# Mutations in a minibinder against a Katanobacteria four helix bundle protein

The target was a four helix bundle protein from Katanobacteria.

Target sequence: MLSRQDQLVERLTKFALDCANLLKSLSLTEQNKIYGKQLVRSSSSIGANYVEATVASSKKEFANCVNIARREAKESLYWLNLLRKVSNSTDFIDLVDESEQILRILSAMVKTSKLE

Starting binder sequence: MSRAEKIAKRLAKLEKEFQKAADNIKEVSSKLIDSNSDDDQKALEEAVQRLLALAKEIRKVRKQ

In silico complex, binder last:
């Protein structure tokens, strides 16, 4: 029933919420608070920028919005790996994997939009 | 008012609401960063659903 675009929006939203939920389970160290705040900002920005891409009126605007989403996915992966290291928790493994998949998807979209 | 003018006016209104919804996501995300409560997480999900609904409507109107 959902379009491919809508399915990706749902996936990006879930990713951001999963990141936020996992942070609630961590101890409130200064590192967890600092890195966690960055992760919440970057992960929620992925979906926001992708939705903006879905209403783009040109191929150039679409590519620009998706590229911003891609950079936010890359930043989210960076913060997730830092949080995994400082927390010594396996709970981040699934989110790291999902962030890598999201990054690959968005990177492919950017590459395809530039070939046109 | 012509059909083209009605469509253009409808799109302008929707794009304005879309920008407002996008700005709201930034505000809600900022609150989530500060507190990360269950209510803040629900607010983020609702803000994204609002933005998605507006995007669908914009795409629908543009096809007219």
């Amino acid at each position: 029933m959902l379009s491919r675009q809508d399915q990706l929006v749902e996936r990006l939203t879930k990713f951001a919420l999963d990141c936020a939920n996992l942070l609630k389970s961590l101890s409130l160290t200064e590192q967890n608070k600092i890195y966690g705040k960055q992760l919440v900002r970057s992960s929620s920005s992925i979906g926001a920028n992708y939705v903006e891409a879905t209403v783009a009126s040109s191929k150039k605007e679409f590519a620009n919005c998706v590229n911003i989403a891609r950079r936010e996915a890359k930043e989210s992966l960076y913060w997730l790996n830092l949080l995994r290291k400082v927390s010594n928790s396996t709970d981040f493994i699934d989110l790291v994997d999902e962030s890598e998949q999201i990054l690959r998807i968005l990177s492919a979209m950017v590459k395809t939009s530039k070939l046109e | 008012m012509s059909r083209a003018e009605k469509i253009a006016k409808r799109l302008a209104k929707l794009e304005k609401e879309f920008q407002k919804a996008a700005d709201n996501i930034k505000e809600v995300s900022s609150k989530l960063i500060d507190s990360n409560s269950d209510d803040d997480q629900k607010a983020l999900e609702e803000a994204v659903q609002r933005l998605l609904a507006l995007a669908k409507e914009i795409r629908k109107v543009r096809k007219q």

All structures were generated by modelling, and all effects on binding were predicted from them rather than measured.

## Step 1: p.Glu45Lys

Glu45, in the binder's second helix, rested against target Leu17. Replacing it with lysine gave a far better predicted binder than the starting design, and this variant became the current lead.

Lys45 kept the Leu17 contact and also reached target Thr13. Elsewhere, binder Asn36 gained a backbone hydrogen bond to target Lys24. Lysine's longer hydrocarbon stem may cover this stretch of target helix better, although the reversal of charge could also have contributed.

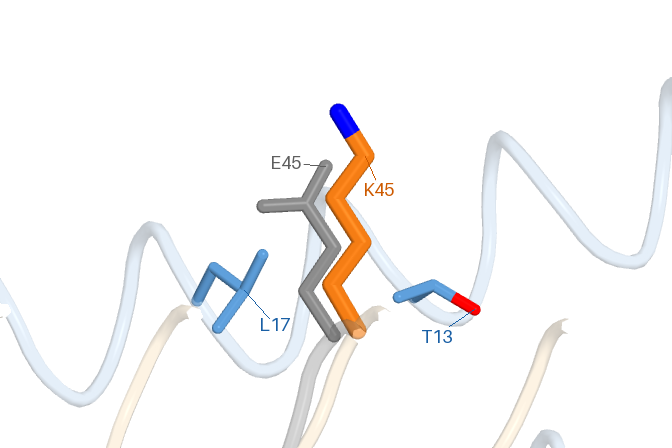
The p.Glu45Lys mutation, with the old side chain in gray, the new one in orange, and target Thr13 and Leu17 in blue. The close-ups each come from a single predicted structure, whose polar contacts are dashed; a bond that most other predictions lack is treated as absent in the text.

## Step 2: p.Ile33Gln

Ile33, in the binder's first helix, lay against target Lys37, Val40 and Arg41. With glutamine there, the design was expected to be a much stronger binder, and it became the current lead, carrying both mutations.

Gln33 touched the same residues, while neighboring binder Asp34 gained a salt bridge to target Lys37. A polar amide plausibly suits a patch flanked by positive charges better than a purely hydrophobic side chain does.

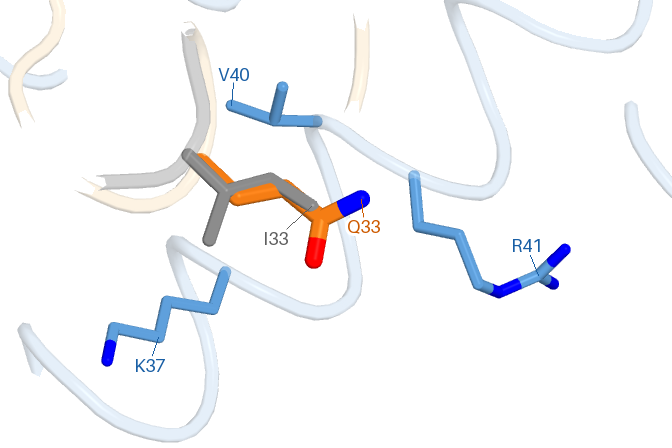
The p.Ile33Gln mutation beside target Lys37, Val40 and Arg41.

## Step 3: p.Gln41Ile

Gln41, in the binder's second helix, contacted target Leu17 and Ala20 and hydrogen-bonded to Asn21. The isoleucine variant was a far poorer predicted binder than the current lead and was discarded.

Ile41 touched target Ala20, Asn21 and Lys24, but its side chain could form no hydrogen bond. Losing that bond probably outweighed the new packing.

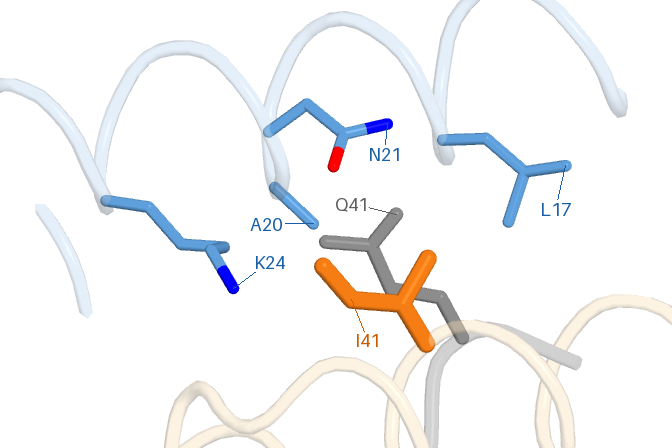
The p.Gln41Ile mutation with target Leu17, Ala20, Asn21 and Lys24.

## Step 4: p.Val48Phe

Val48, midway along the binder's second helix, only grazed target Val9 and Thr13. Phenylalanine left predicted binding about the same, so the current lead kept valine.

The ring reached target Thr13, Ser44, Gly47 and Ala48, but binder Ile25 and Leu51 both lost contact with that alanine. The larger residue seems to have traded existing packing for its own.

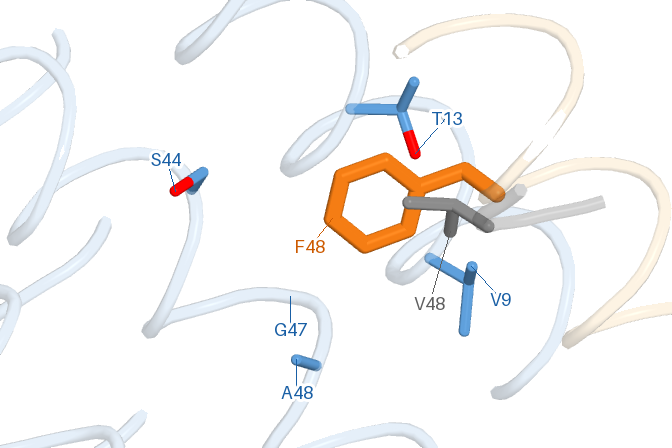
The p.Val48Phe mutation among target Val9, Thr13, Ser44, Gly47 and Ala48.

## Step 5: p.Asn36Phe

Asn36, in the loop between the binder's helices, nestled against target Ala20 and Lys24. It hydrogen-bonded to the Ala20 backbone and also made a backbone hydrogen bond with Lys24. The phenylalanine variant was expected to be a much weaker binder and was not kept.

Phe36 met target Leu23, Lys24, Gly36 and Val40, but both hydrogen bonds disappeared. Hydrophobic contact apparently could not replace the loop's polar anchoring.

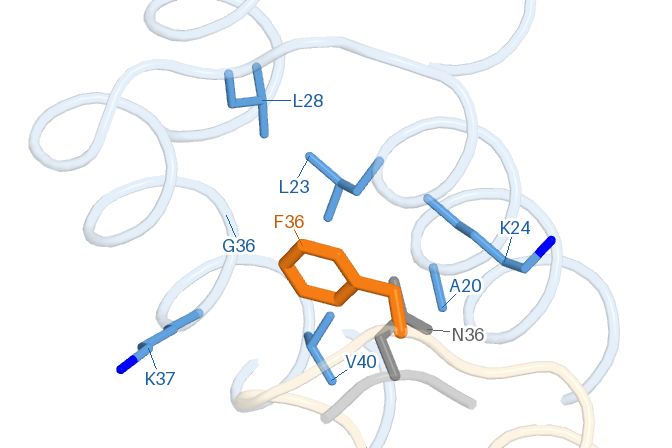
The p.Asn36Phe mutation with target residues including Ala20, Leu23, Lys24, Gly36 and Val40.

## Step 6: p.Leu52Ile

Leu52, in the binder's second helix, leaned on target Asp6 and Val9. Its isomer isoleucine made a far poorer predicted binder, and leucine stayed.

Ile52 retained only Val9, and binder Leu51 lost target Ala48. Moving the branch point closer to the backbone likely changed the side chain's reach and fit, even though its volume was conserved.

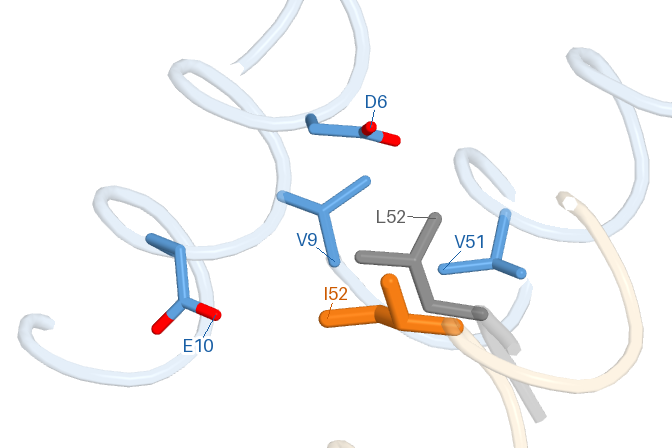
The p.Leu52Ile mutation near target Asp6, Val9, Glu10 and Val51.

## Step 7: p.Ala55Ser

Ala55, in the binder's second helix, made only glancing contact with target Val51, Thr54 and Val55. The serine variant was a poorer predicted binder and was set aside.

Ser55 hydrogen-bonded to target Asp6, but the binder shifted on the target. Binder Phe18 lost target Val51 and Glu52, and binder Ser29 lost its hydrogen bond to target Ser44. Accommodating the added hydroxyl may have cost more than the new bond returned.

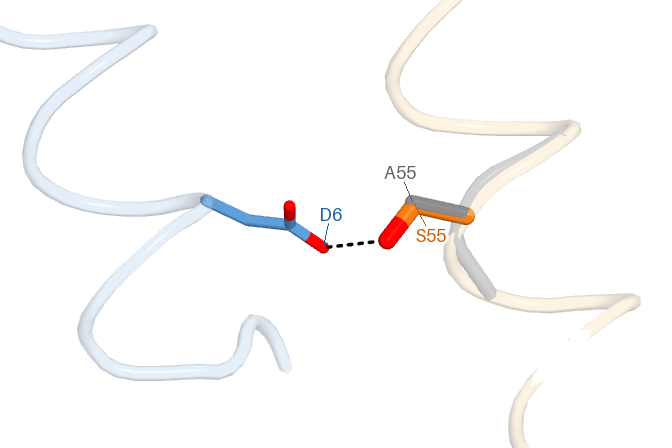
The p.Ala55Ser mutation and target Asp6, with the old binder superimposed on the new pose.

## Step 8: p.Asn36Ile

Isoleucine replaced binder Asn36, the loop residue hydrogen-bonded to target Ala20 and Lys24. The result was a much poorer predicted binder, leaving the current lead unchanged.

Ile36 still touched both residues, along with target Leu23 and Val40, yet made neither hydrogen bond. This suggested that occupying the site was not enough without asparagine's bonding pattern.

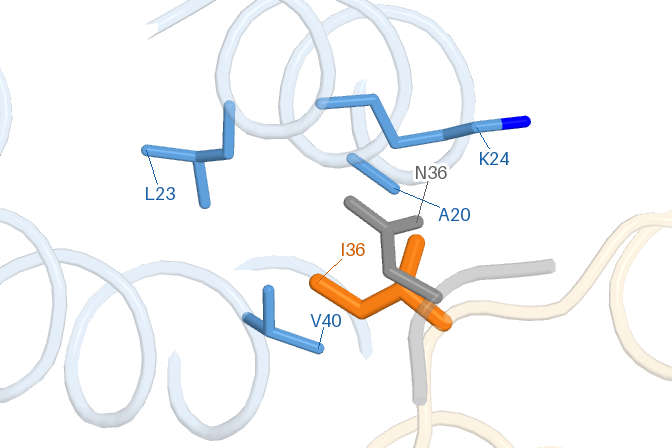
The p.Asn36Ile mutation beside target Ala20, Leu23, Lys24 and Val40.

## Step 9: p.Gln41His

Binder Gln41, which touched target Leu17 and Ala20 and hydrogen-bonded to Asn21, was changed to histidine. This design was expected to be a far weaker binder, so glutamine remained.

His41 contacted all those residues plus target Lys24, but lacked the hydrogen bond. Histidine can form such bonds, though its rigid ring may have presented the wrong geometry. As with isoleucine, the missing bond to Asn21 was the likeliest cause.

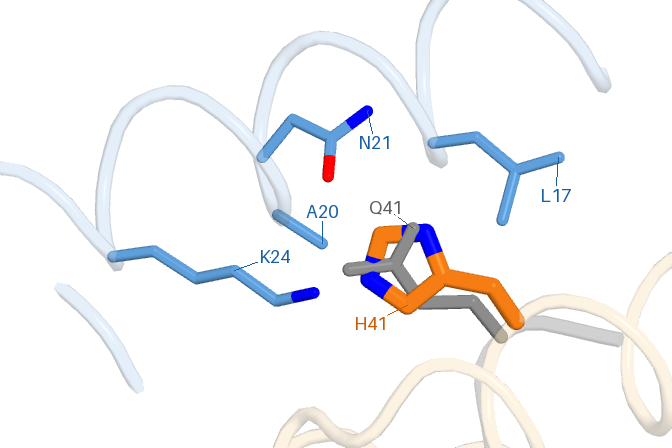
The p.Gln41His mutation with target Leu17, Ala20, Asn21 and Lys24.

## Step 10: p.Leu51Ile

Leu51, in the binder's second helix, sat against target Ala48 and Val51. Isoleucine produced a far poorer predicted binder and was not carried forward.

Ile51 held only target Val51. Binder Ile25 also lost target Ala48, and binder Leu44 lost target Ser44. Branching near the backbone probably disturbed a cluster of side chains that fitted the target together.

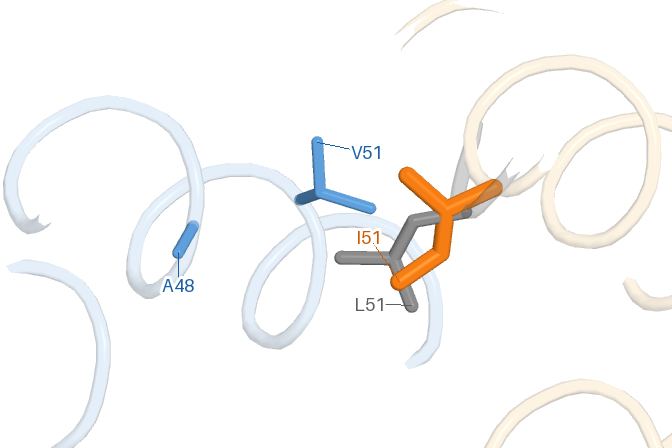
The p.Leu51Ile mutation facing target Ala48 and Val51.

## Step 11: p.Ala55Val

Valine took the place of binder Ala55, which skimmed target Val51, Thr54 and Val55. The variant was expected to be a much weaker binder and was dropped.

The valine itself only brushed target Asp6, Thr54 and Val55, while binder Ile25, Leu44 and Lys45 lost their respective contacts with target Ala48, Ser44 and Leu17. Extra bulk here may have unsettled packing farther along the interface.

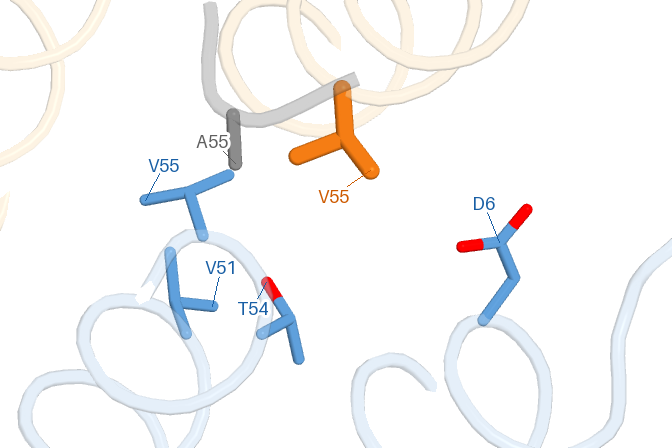
The p.Ala55Val mutation near target Asp6, Val51, Thr54 and Val55.

## Step 12: p.Ala55Phe

Binder Ala55, in light contact with target Val51, Thr54 and Val55, was changed to phenylalanine. This was a far poorer predicted binder, and the current lead stood.

The variant could not be placed reliably on the target, so no new contacts could be assigned. A lack of room for the ring was a plausible but unconfirmed explanation.

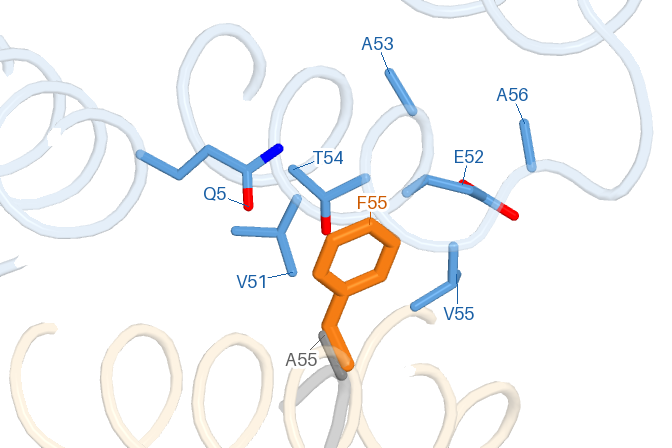
The p.Ala55Phe variant overlaid on the earlier design's pose, with target Gln5 and Val51 through Ala56.

## Step 13: p.Ala55Ile

Isoleucine was substituted for binder Ala55 at its faint contact with target Val51, Thr54 and Val55. Expected to be a much weaker binder, the variant was not retained.

Ile55 pressed against target Asp6, but packing on target Ser44 and Ala48 diminished, and binder Asp34 lost its salt bridge to target Lys37. Serine, valine, phenylalanine and isoleucine all exceed alanine in size, suggesting that its smallness let the rest of the binder seat properly.

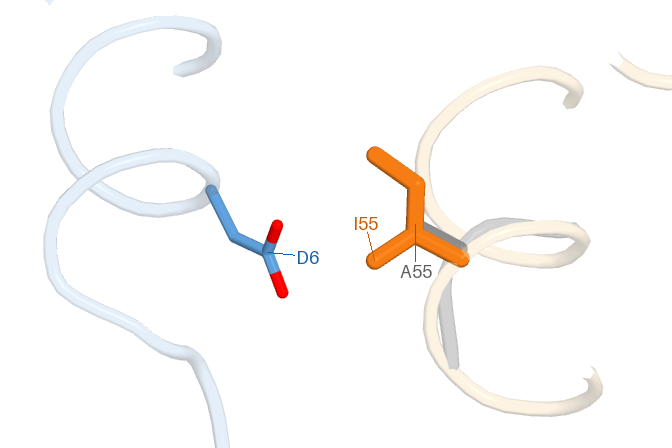
The p.Ala55Ile mutation and target Asp6, with the old binder superimposed on the new pose.

## Step 14: p.Asn36Arg

Binder Asn36, with its hydrogen bonds to target Ala20 and Lys24, was exchanged for arginine. The design was a far poorer predicted binder, so asparagine stayed.

Arg36 lay against target Leu23 and Lys24 without either bond. Polarity alone thus appeared insufficient: the loop probably needed a short side chain that could meet the target backbone at the proper distance.

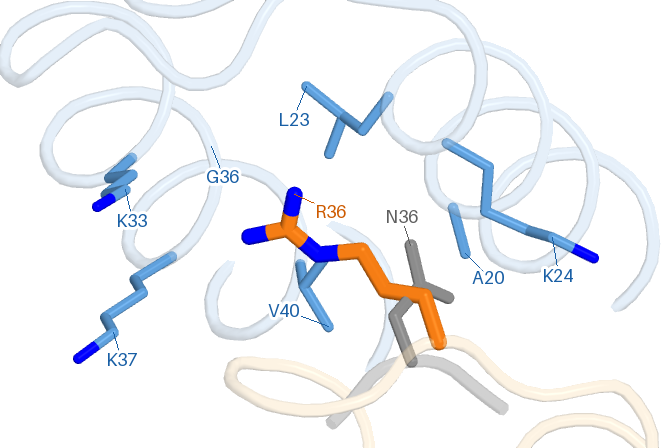
The p.Asn36Arg mutation with target residues including Ala20, Leu23, Lys24, Lys33 and Lys37.

## Step 15: p.Gln33Asp

Binder Gln33, introduced in step 2, spanned target Lys37, Val40 and Arg41. With aspartate, the design was expected to be a far weaker binder, and glutamine was kept.

Asp33 scarcely reached target Lys37 and Val40, and the salt bridge from binder Asp34 disappeared. Although its charge complemented this basic patch, aspartate was probably too short and hydrophilic to supply the packing that isoleucine and glutamine both offered.

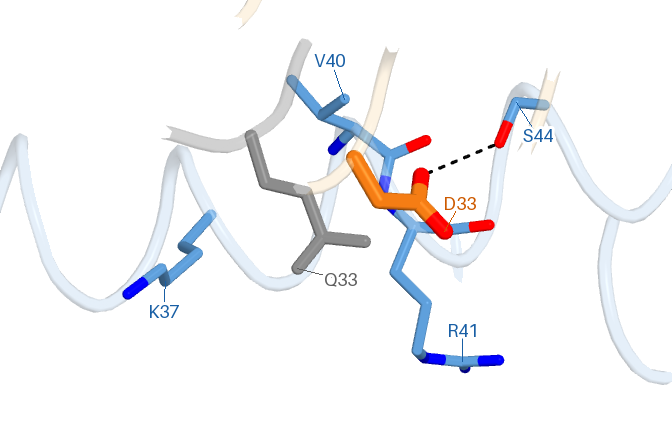
The p.Gln33Asp mutation beside target Lys37, Val40, Arg41 and Ser44.

## Step 16: p.Arg59Lys

Arg59, toward the end of the binder's second helix, touched and hydrogen-bonded to target Thr54. Lysine gave a comparable predicted binder, which did not displace the current lead.

Lys59 hydrogen-bonded to target Gln5 instead, while binder Leu52 and Lys56 lost packing against target Asp6. The new bond may have offset these losses, with the positive charge preserved.

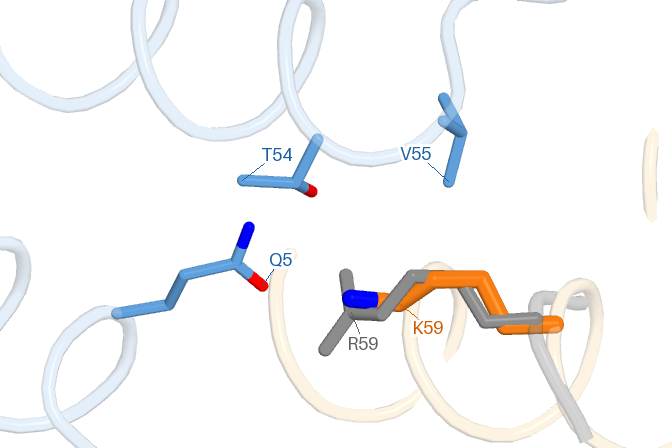
The p.Arg59Lys mutation near target Gln5, Thr54 and Val55.

## Step 17: p.Ser29Thr

Ser29, in the binder's first helix, hydrogen-bonded to target Ser44. The threonine variant was expected to bind about as well as the current lead and was not adopted.

Thr29 touched target Ser44 without that bond, while binder Gln33 gained a hydrogen bond to the backbone of target Lys37. These changes may have roughly cancelled.

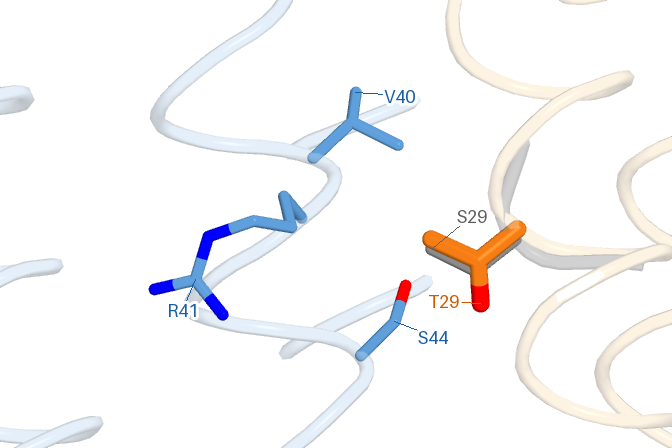
The p.Ser29Thr mutation with target Val40, Arg41 and Ser44.

## The final design: p.Ile33Gln and p.Glu45Lys

The best design overall was the one from step 2, combining p.Ile33Gln and p.Glu45Lys. It was a far better predicted binder than the starting design, and its interface was modelled with confidence.

Final binder sequence: MSRAEKIAKRLAKLEKEFQKAADNIKEVSSKLQDSNSDDDQKALKEAVQRLLALAKEIRKVRKQ

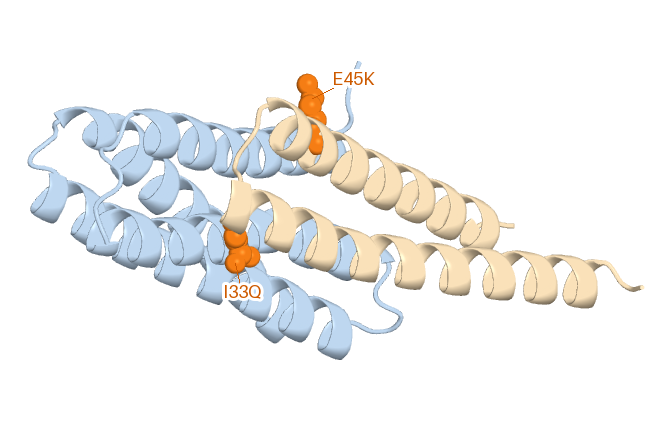
The whole final complex, with the target pale blue, the binder pale orange, and binder Gln33 and Lys45 as orange spheres.

## What this target wants from a binder

The predictions favored hydrophobic packing supported by precisely placed polar groups. Binder Leu51 and Leu52 covered target Ala48, Val51, Asp6 and Val9, and neither tolerated isoleucine. Binder Phe18, Ile25, Leu32, Leu44 and Ile58 extended the packing, and Asp34, Asp38 and Lys56 supplied salt bridges, though none of these was mutated.

Among the binder's polar residues, the predictions favored Asn36 for bonding to the target backbone and Gln41 for bonding to target Asn21. Long side chains with polar tips did best at binder positions 33 and 45: glutamine across target Lys37, Val40 and Arg41, and lysine over target Thr13 and Leu17. Binder positions 29, 48 and 59 each tolerated the one alternative tried.

The predictions argued against enlarging binder Ala55, placing aspartate at position 33, or trading the hydrogen bonds at positions 36 and 41 for broader contact.